Scientist: The target is a VOC family protein from Eubacteriales, with this sequence: MKFRSALLVVEDIEQSKQFYHDVLGLEIEADFGDNVVFAGGLALQTVKTWEDFIHMKENRIKFGNNIGELYFEVDNMEEFMNRLNKVENIHYVHPLKENPWGQRVVGFYDLDRHIIEVRENLKRGC

The starting design is a 66-residue minibinder: GMSRREELVERVREALREAERAYRERGVDRELAERVARETERAEEEGLDDDRTVRAARHAKRFLLR

Predicted starting complex, target first:
């Protein structure tokens, strides 16, 4: 058994592609229009083609269910927050905060209300 | 010279780009999608599972071939 990838279904793939590339820094490896593949094992796919893929006859895809998350780490939280703050109407799960062990963390939703958590990498020693 | 491993990755890249272009113009081209799958498998057999191009092609073939 090998874990290979995760896929997110999205309503507007061009906007989601731009969000993950510009805000989260993911590099695009392939872009088919209806499916976008990022470096690192994440892909996006349109609702319509996904319904066909899973043999769904009715629109049963629901967003905003809070049942999963994507996890990212960043070296520069301030630079990341500057990019994140440029997104209009960003919906936070929780604002930027510092955990008891000194690691800063922020939680927010993507454009389709998938949960994202970003943590700042702690520097080694002083 | 390109090494054998570099040649395998380049074949995957070429197949992937051609399939990507074809899809944008006319949708799934089954011959090109099957070529992506074959070239990806060849590269994986040579231990190139974690190459970023091979990884992308592996994801892409699932989309193209259902």
């Amino acid at each position: 058994m090998k874990f290979r990838s995760a896929l997110l279904v999205v309503e507007d793939i061009e906007q989601s592609k731009q969000f993950y590339h510009d805000v989260l820094g993911l590099e695009i490896e392939a872009d088919f229009g209806d499916n976008v593949v990022f470096a690192g094992g994440l892909a996006l796919q349109t609702v319509k083609t996904w319904e066909d893929f899973i043999h769904m006859k009715e629109n049963r895809i629901k967003f905003g269910n809070n049942i999963g998350e994507l996890y990212f780490e960043v070296d520069n939280m301030e630079e990341f927050m500057n990019r994140l703050n440029k997104v209009e109407n960003i919906h936070y799960v929780h604002p930027l905060k510092e955990n008891p062990w000194g690691q800063r963390v922020v939680g927010f939703y993507d454009l389709d209300r998938h949960i994202i958590e970003v943590r700042e990498n702690l520097k080694r020693g002083c | 010279g390109m090494s054998r491993r570099e040649e395998l990755v380049e074949r995957v890249r070429e197949a992937l780009r051609e399939a990507e272009r074809a899809y944008r113009e006319r949708g799934v081209d089954r011959e090109l999608a099957e070529r992506v799958a074959r070239e990806t498998e060849r590269a994986e057999e040579e231990g190139l599972d974690d190459d970023r191009t091979v990884r992308a092609a592996r994801h892409a073939k699932r989309f193209l071939l259902r």

How does it sit on the target?

Colleague: All the structures and binding effects here are computed, not measured. The binder lays helices 1 and 3 against the target's strands and loops. From helix 1, L16, R17, E20, Y23 and R24 follow the target's stretch from E29 to D34. From helix 3, A60, F63 and L64 gather around target F32, while H59 reaches target S5 and V37. In the binder's loops, D49 pairs with target K2 and R4, and R66 rests on target F53.

Scientist: Does R55Q impair binding to the target?

Colleague: No, it is predicted to improve binding. Binder R55, on helix 3, only grazes target G40 and G41, and the glutamine finds no lasting contact in this design. Binder L16 also loses touch with target F32, so the contacts don't explain the gain. This becomes the best design so far.

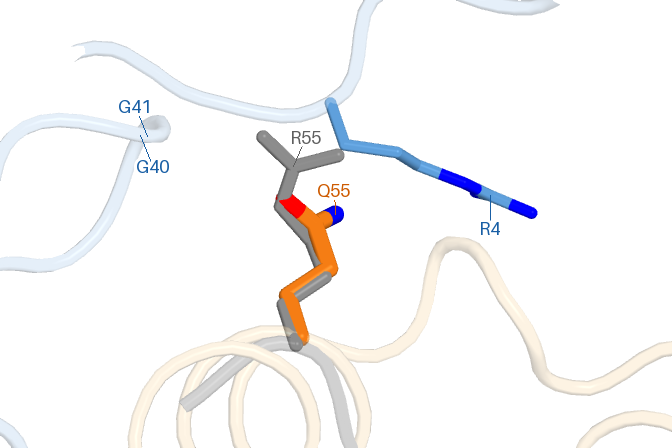
R55Q beside target R4, G40 and G41, with the old side chain in gray, the new one in orange and target residues in blue. These views use one predicted model apiece and draw its polar contacts as dashes; the text follows the consensus of the predictions, so the two can differ.

Scientist: Tell me whether adding D49R gains or loses affinity.

Colleague: It loses predicted affinity. The aspartate in this binder loop forms salt bridges with target K2 and R4. Arginine gives those up and brings its own positive charge near R4, which probably turns attraction into repulsion. The aspartate stays.

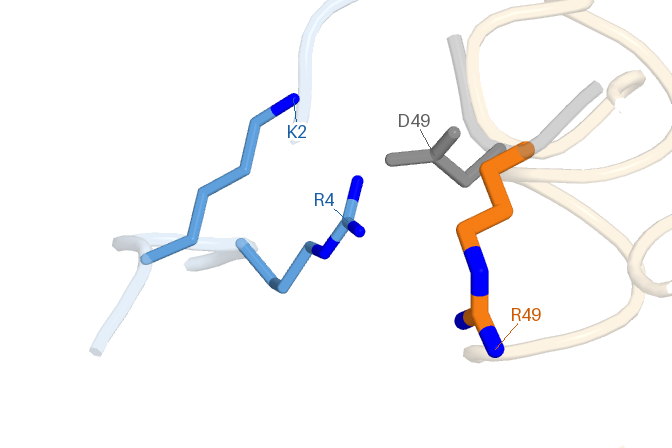
D49R with target K2 and R4.

Scientist: How does E20L alter the way the binder recognises the target?

Colleague: Predicted recognition worsens sharply. Binder E20, on helix 1, lies against target A30, D31 and F32 and hydrogen-bonds to the backbone of D31. A leucine side chain cannot make that bond, which may be the cause, but the design has no reliable modelled placement to inspect. The replacement is dropped.

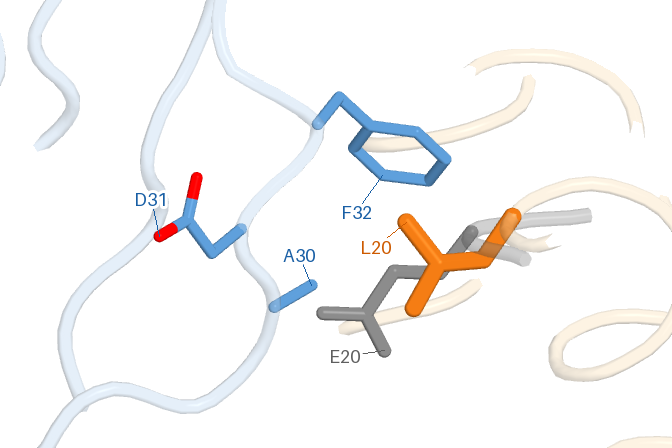
E20L with target A30, D31 and F32.

Scientist: Is H59Q a neutral change as far as binding goes?

Colleague: No, it's predicted to be highly beneficial. In the best design so far, this helix 3 histidine simply rests on target V37. Glutamine keeps that contact, reaches target A43, and hydrogen-bonds to S5 and the backbone of A6 and G41. Its flexible amide can both donate and accept hydrogen bonds, which seems to suit these polar groups. Meanwhile, binder R52 trades salt bridges with target E27 and E29 for hydrogen bonds to the backbone of A39 and G40. H59Q is carried forward with R55Q.

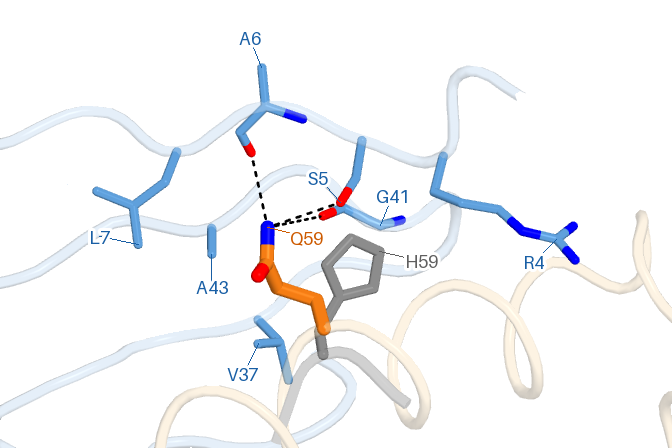
H59Q among target S5, A6, V37, G41 and A43.

Scientist: Is the D49E/T53L design a stronger binder?

Colleague: Yes, it's predicted to be stronger. Glutamate at binder position 49 preserves the salt bridges with target K2 and R4. On helix 3, leucine gives up threonine's hydrogen bond to target E29 but still lies against that residue. Either the longer acid or the larger nonpolar side chain could help, but they arrive together, so neither can take the credit. Both join the best design so far.

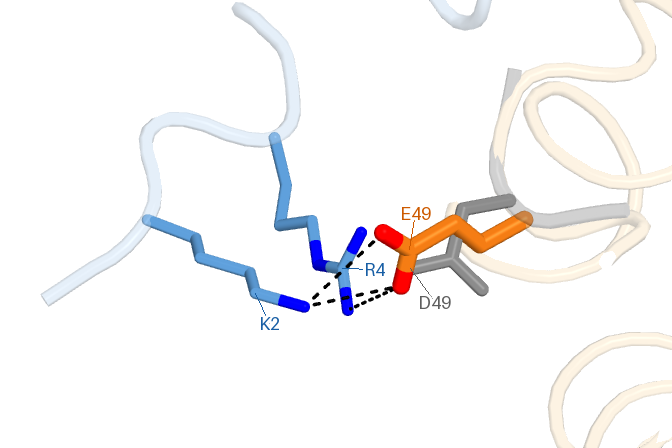
D49E with target K2 and R4.

Scientist: Does E20R impair binding?

Colleague: Yes, predicted binding is badly impaired. Arginine still touches target D31 and F32, but loses glutamate's contact with A30 and its hydrogen bond to the D31 backbone. Binder L16 also comes away from target E29 and A30. A plausible reading is that this spot needs a hydrogen-bond acceptor, which arginine's side chain lacks. Binder E20 is retained.

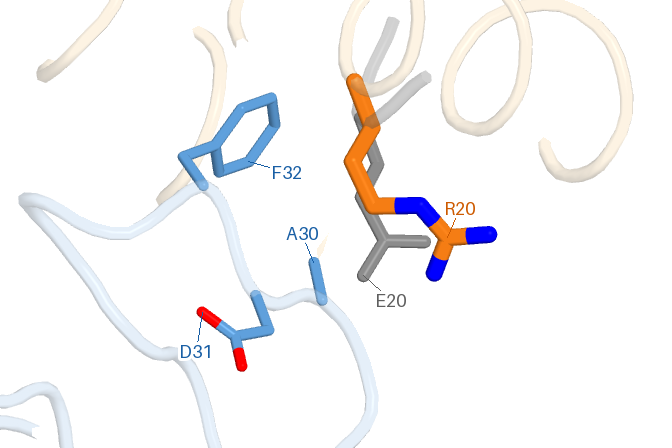
E20R with target A30, D31 and F32.

Scientist: Tell me whether the Y23S design gains or loses affinity.

Colleague: It loses a great deal of computed affinity. Binder Y23, on helix 1, leans on target F32 and hydrogen-bonds to D34. Serine still touches F32 and bonds to its backbone, but the link to D34 is gone. Tyrosine probably matters for its broad ring and the reach that ring gives its hydroxyl, and it stays.

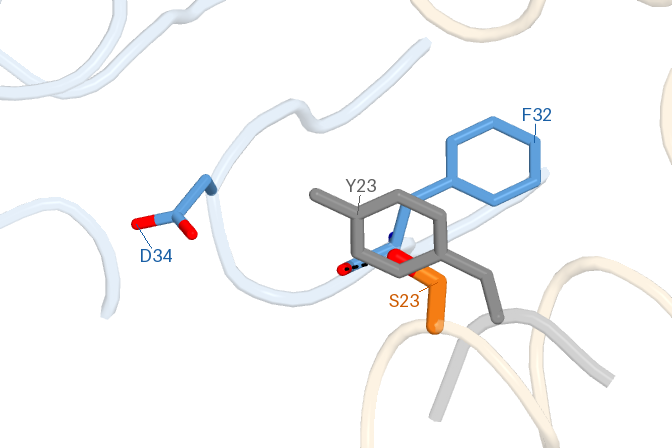
Y23S with target F32 and D34.

Scientist: How does R52P alter recognition of the target?

Colleague: Modelled recognition is essentially unchanged. At this helix 3 position, proline loses arginine's hydrogen bond to the backbone of target A39, yet still touches A39 and keeps the backbone-to-backbone bond with G40. That suggests the main chain matters more here than the arginine side chain. With no clear gain, the binder keeps R52.

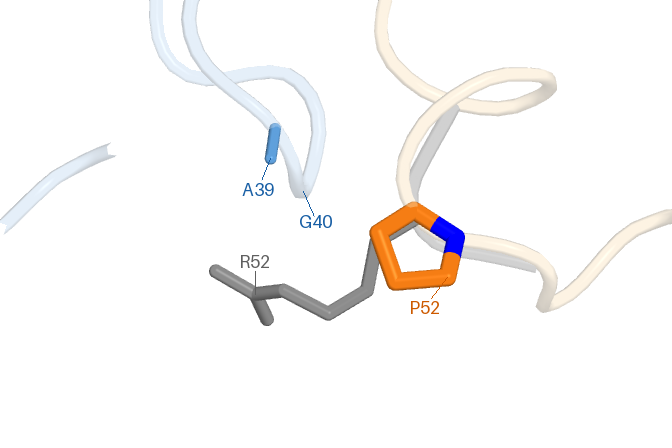
R52P with target A39 and G40.

Scientist: Is going back to histidine with Q59H a neutral change?

Colleague: No, it's predicted to be very detrimental. Histidine touches target V37 and A43 and finds a hydrogen bond to N35, but glutamine's bonds to S5, A6 and G41 disappear. Binder R52 also loses its bonds to target A39 and G40. The rigid ring apparently cannot reproduce the amide's arrangement, so the glutamine remains.

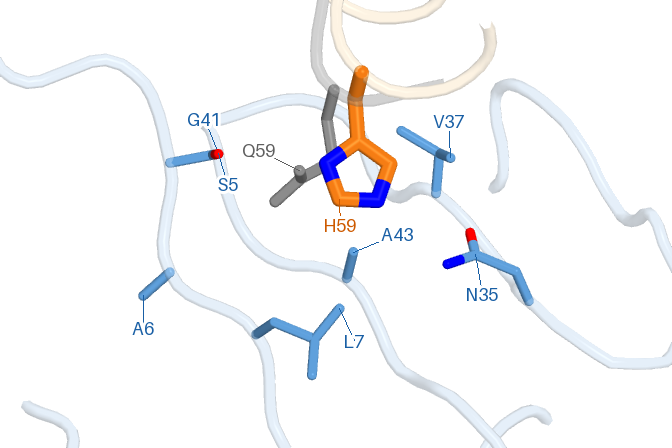
Q59H among target S5, A6, N35, V37, G41 and A43.

Scientist: Is the E20R/F63I design a stronger binder?

Colleague: No, it's expected to be far weaker. Binder F63, on helix 3, normally nestles among target F32, D34, N35 and Q45, while binder E20 holds the backbone of target D31. With both replaced, the placement is too uncertain to describe new contacts. E20R alone is already very damaging in the predictions, so this says little about isoleucine. Neither replacement is kept.

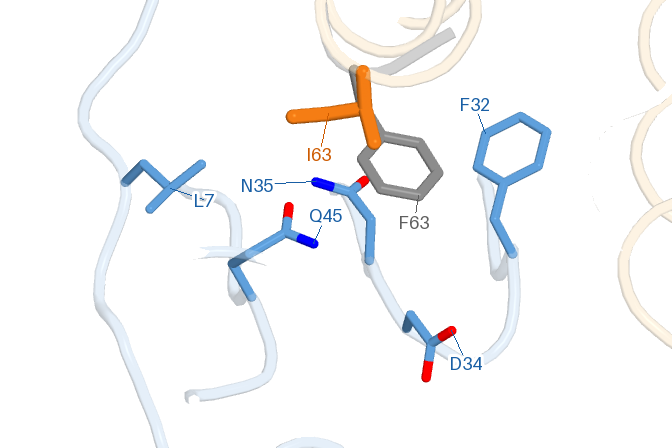
F63I with target L7, F32, D34, N35 and Q45.

Scientist: Does E20M impair binding?

Colleague: Yes, computed binding is severely impaired. Methionine lies against target A30, D31 and F32, as glutamate does, but makes no hydrogen bond to the D31 backbone. Binder L16 loses its contacts with target E29 and A30 too. Covering the same surface appears insufficient without the polar bond, and the design is set aside.

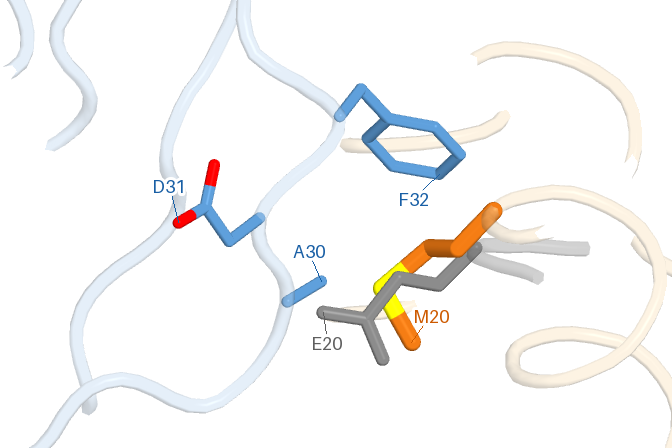
E20M with target A30, D31 and F32.

Scientist: Tell me whether the Q59Y design gains or loses affinity.

Colleague: It is predicted to lose affinity by a wide margin. Tyrosine presses against target S5, V37 and A43 but makes none of glutamine's hydrogen bonds. As with histidine, a ring seems a poor substitute for an amide that engages the target's backbone. The binder keeps Q59.

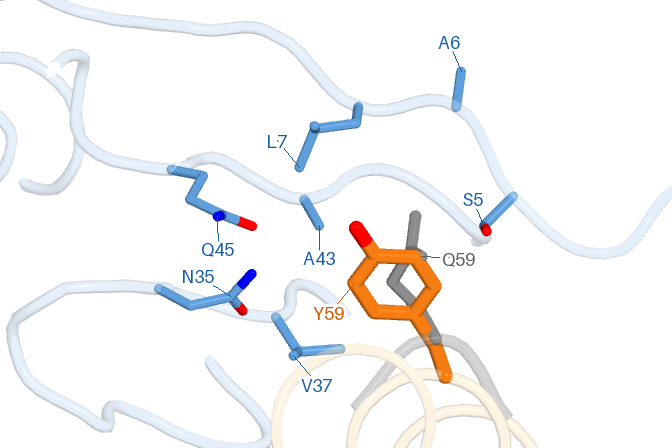
Q59Y among target S5, A6, L7, N35, V37, A43 and Q45.

Scientist: How does R13K alter the way the binder recognises the target?

Colleague: Predicted recognition stays about the same. Binder R13, on helix 1, forms a salt bridge with target E29, whereas lysine keeps the charge but has no persistent partner on the target. That particular bridge therefore seems to contribute little. The best design so far is unchanged.

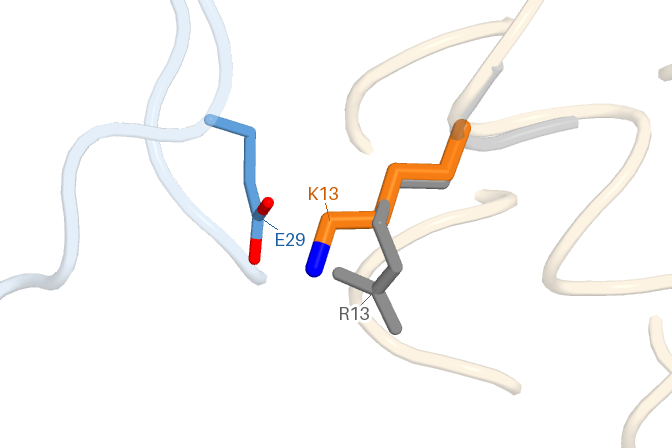
R13K with target E29.

Scientist: Is F63M neutral as far as binding goes?

Colleague: No, the prediction is strongly detrimental. Methionine keeps contact with target F32 and N35 and reaches F53, but lets go of D34 and Q45. Binder E49 also loses its salt bridge with target R4. A flat aromatic ring probably fills this site better than a thin, flexible chain, and the phenylalanine stays.

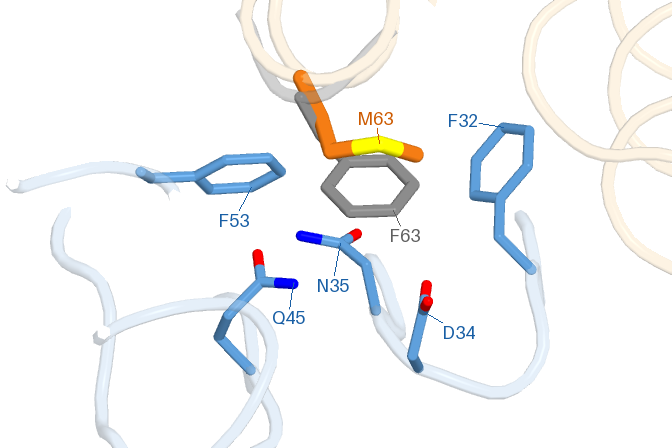
F63M with target F32, D34, N35, Q45 and F53.

Scientist: Is the L53I/R66Q design a stronger binder?

Colleague: No, it's predicted to be weaker. Binder L53 rests against target E29, which isoleucine only brushes. At the binder's C-terminus, glutamine keeps arginine's contact with target F53 and adds a hydrogen bond to Q45. The cost could come from isoleucine's looser fit or from losing the arginine, and this design can't separate them. Both replacements are dropped.

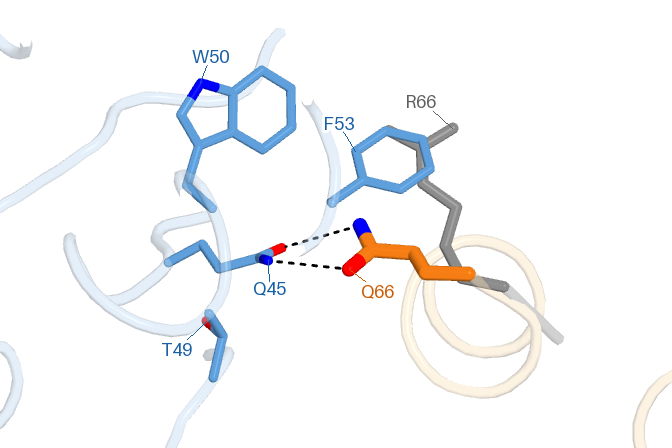
R66Q with target Q45, T49, W50 and F53.

Scientist: Does E20I impair binding?

Colleague: Yes, modelled binding is greatly impaired. Isoleucine touches target A30 and F32 but loses D31, including the backbone hydrogen bond. Binder R52 also gives up its bonds to target A39 and G40. Like leucine, arginine and methionine, isoleucine has no side-chain oxygen to accept a hydrogen bond, which is the likeliest common cause. The glutamate stays.

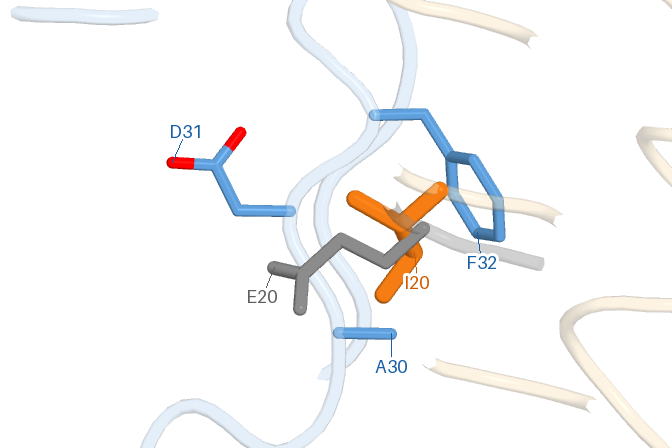
E20I with target A30, D31 and F32.

Scientist: Which design is best overall?

Colleague: It is D49E/T53L/R55Q/H59Q, which is predicted to bind far better than the starting design and has a confidently modelled interface. Its sequence is: GMSRREELVERVREALREAERAYRERGVDRELAERVARETERAEEEGLEDDRLVQAARQAKRFLLR

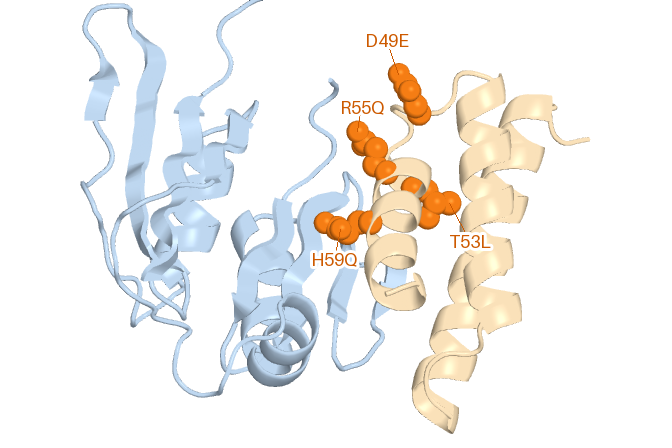
The whole final complex, with the target in pale blue, the binder in pale orange and the side chains that differ from the start as orange spheres.

Scientist: So what does this target want from a binder?

Colleague: The predictions favor side chains that hydrogen-bond to its backbone: glutamate at binder position 20 for target D31, and glutamine at 59 for target A6 and G41, along with S5. They also favor aromatic rings around target F32, with binder Y23 reaching target D34 and binder F63 lying against target N35 and Q45. An acid suits binder position 49, opposite target K2 and R4. Glutamine is preferred to arginine at 55 for unclear reasons, and leucine at 53 is supported only as part of a pair.

Binder positions 13 and 52 look more forgiving, at least of lysine and proline respectively. The predictions argue against nonpolar or positive side chains at 20, rings at 59, a positive charge at 49, and giving up the aromatic ring at 23 or 63.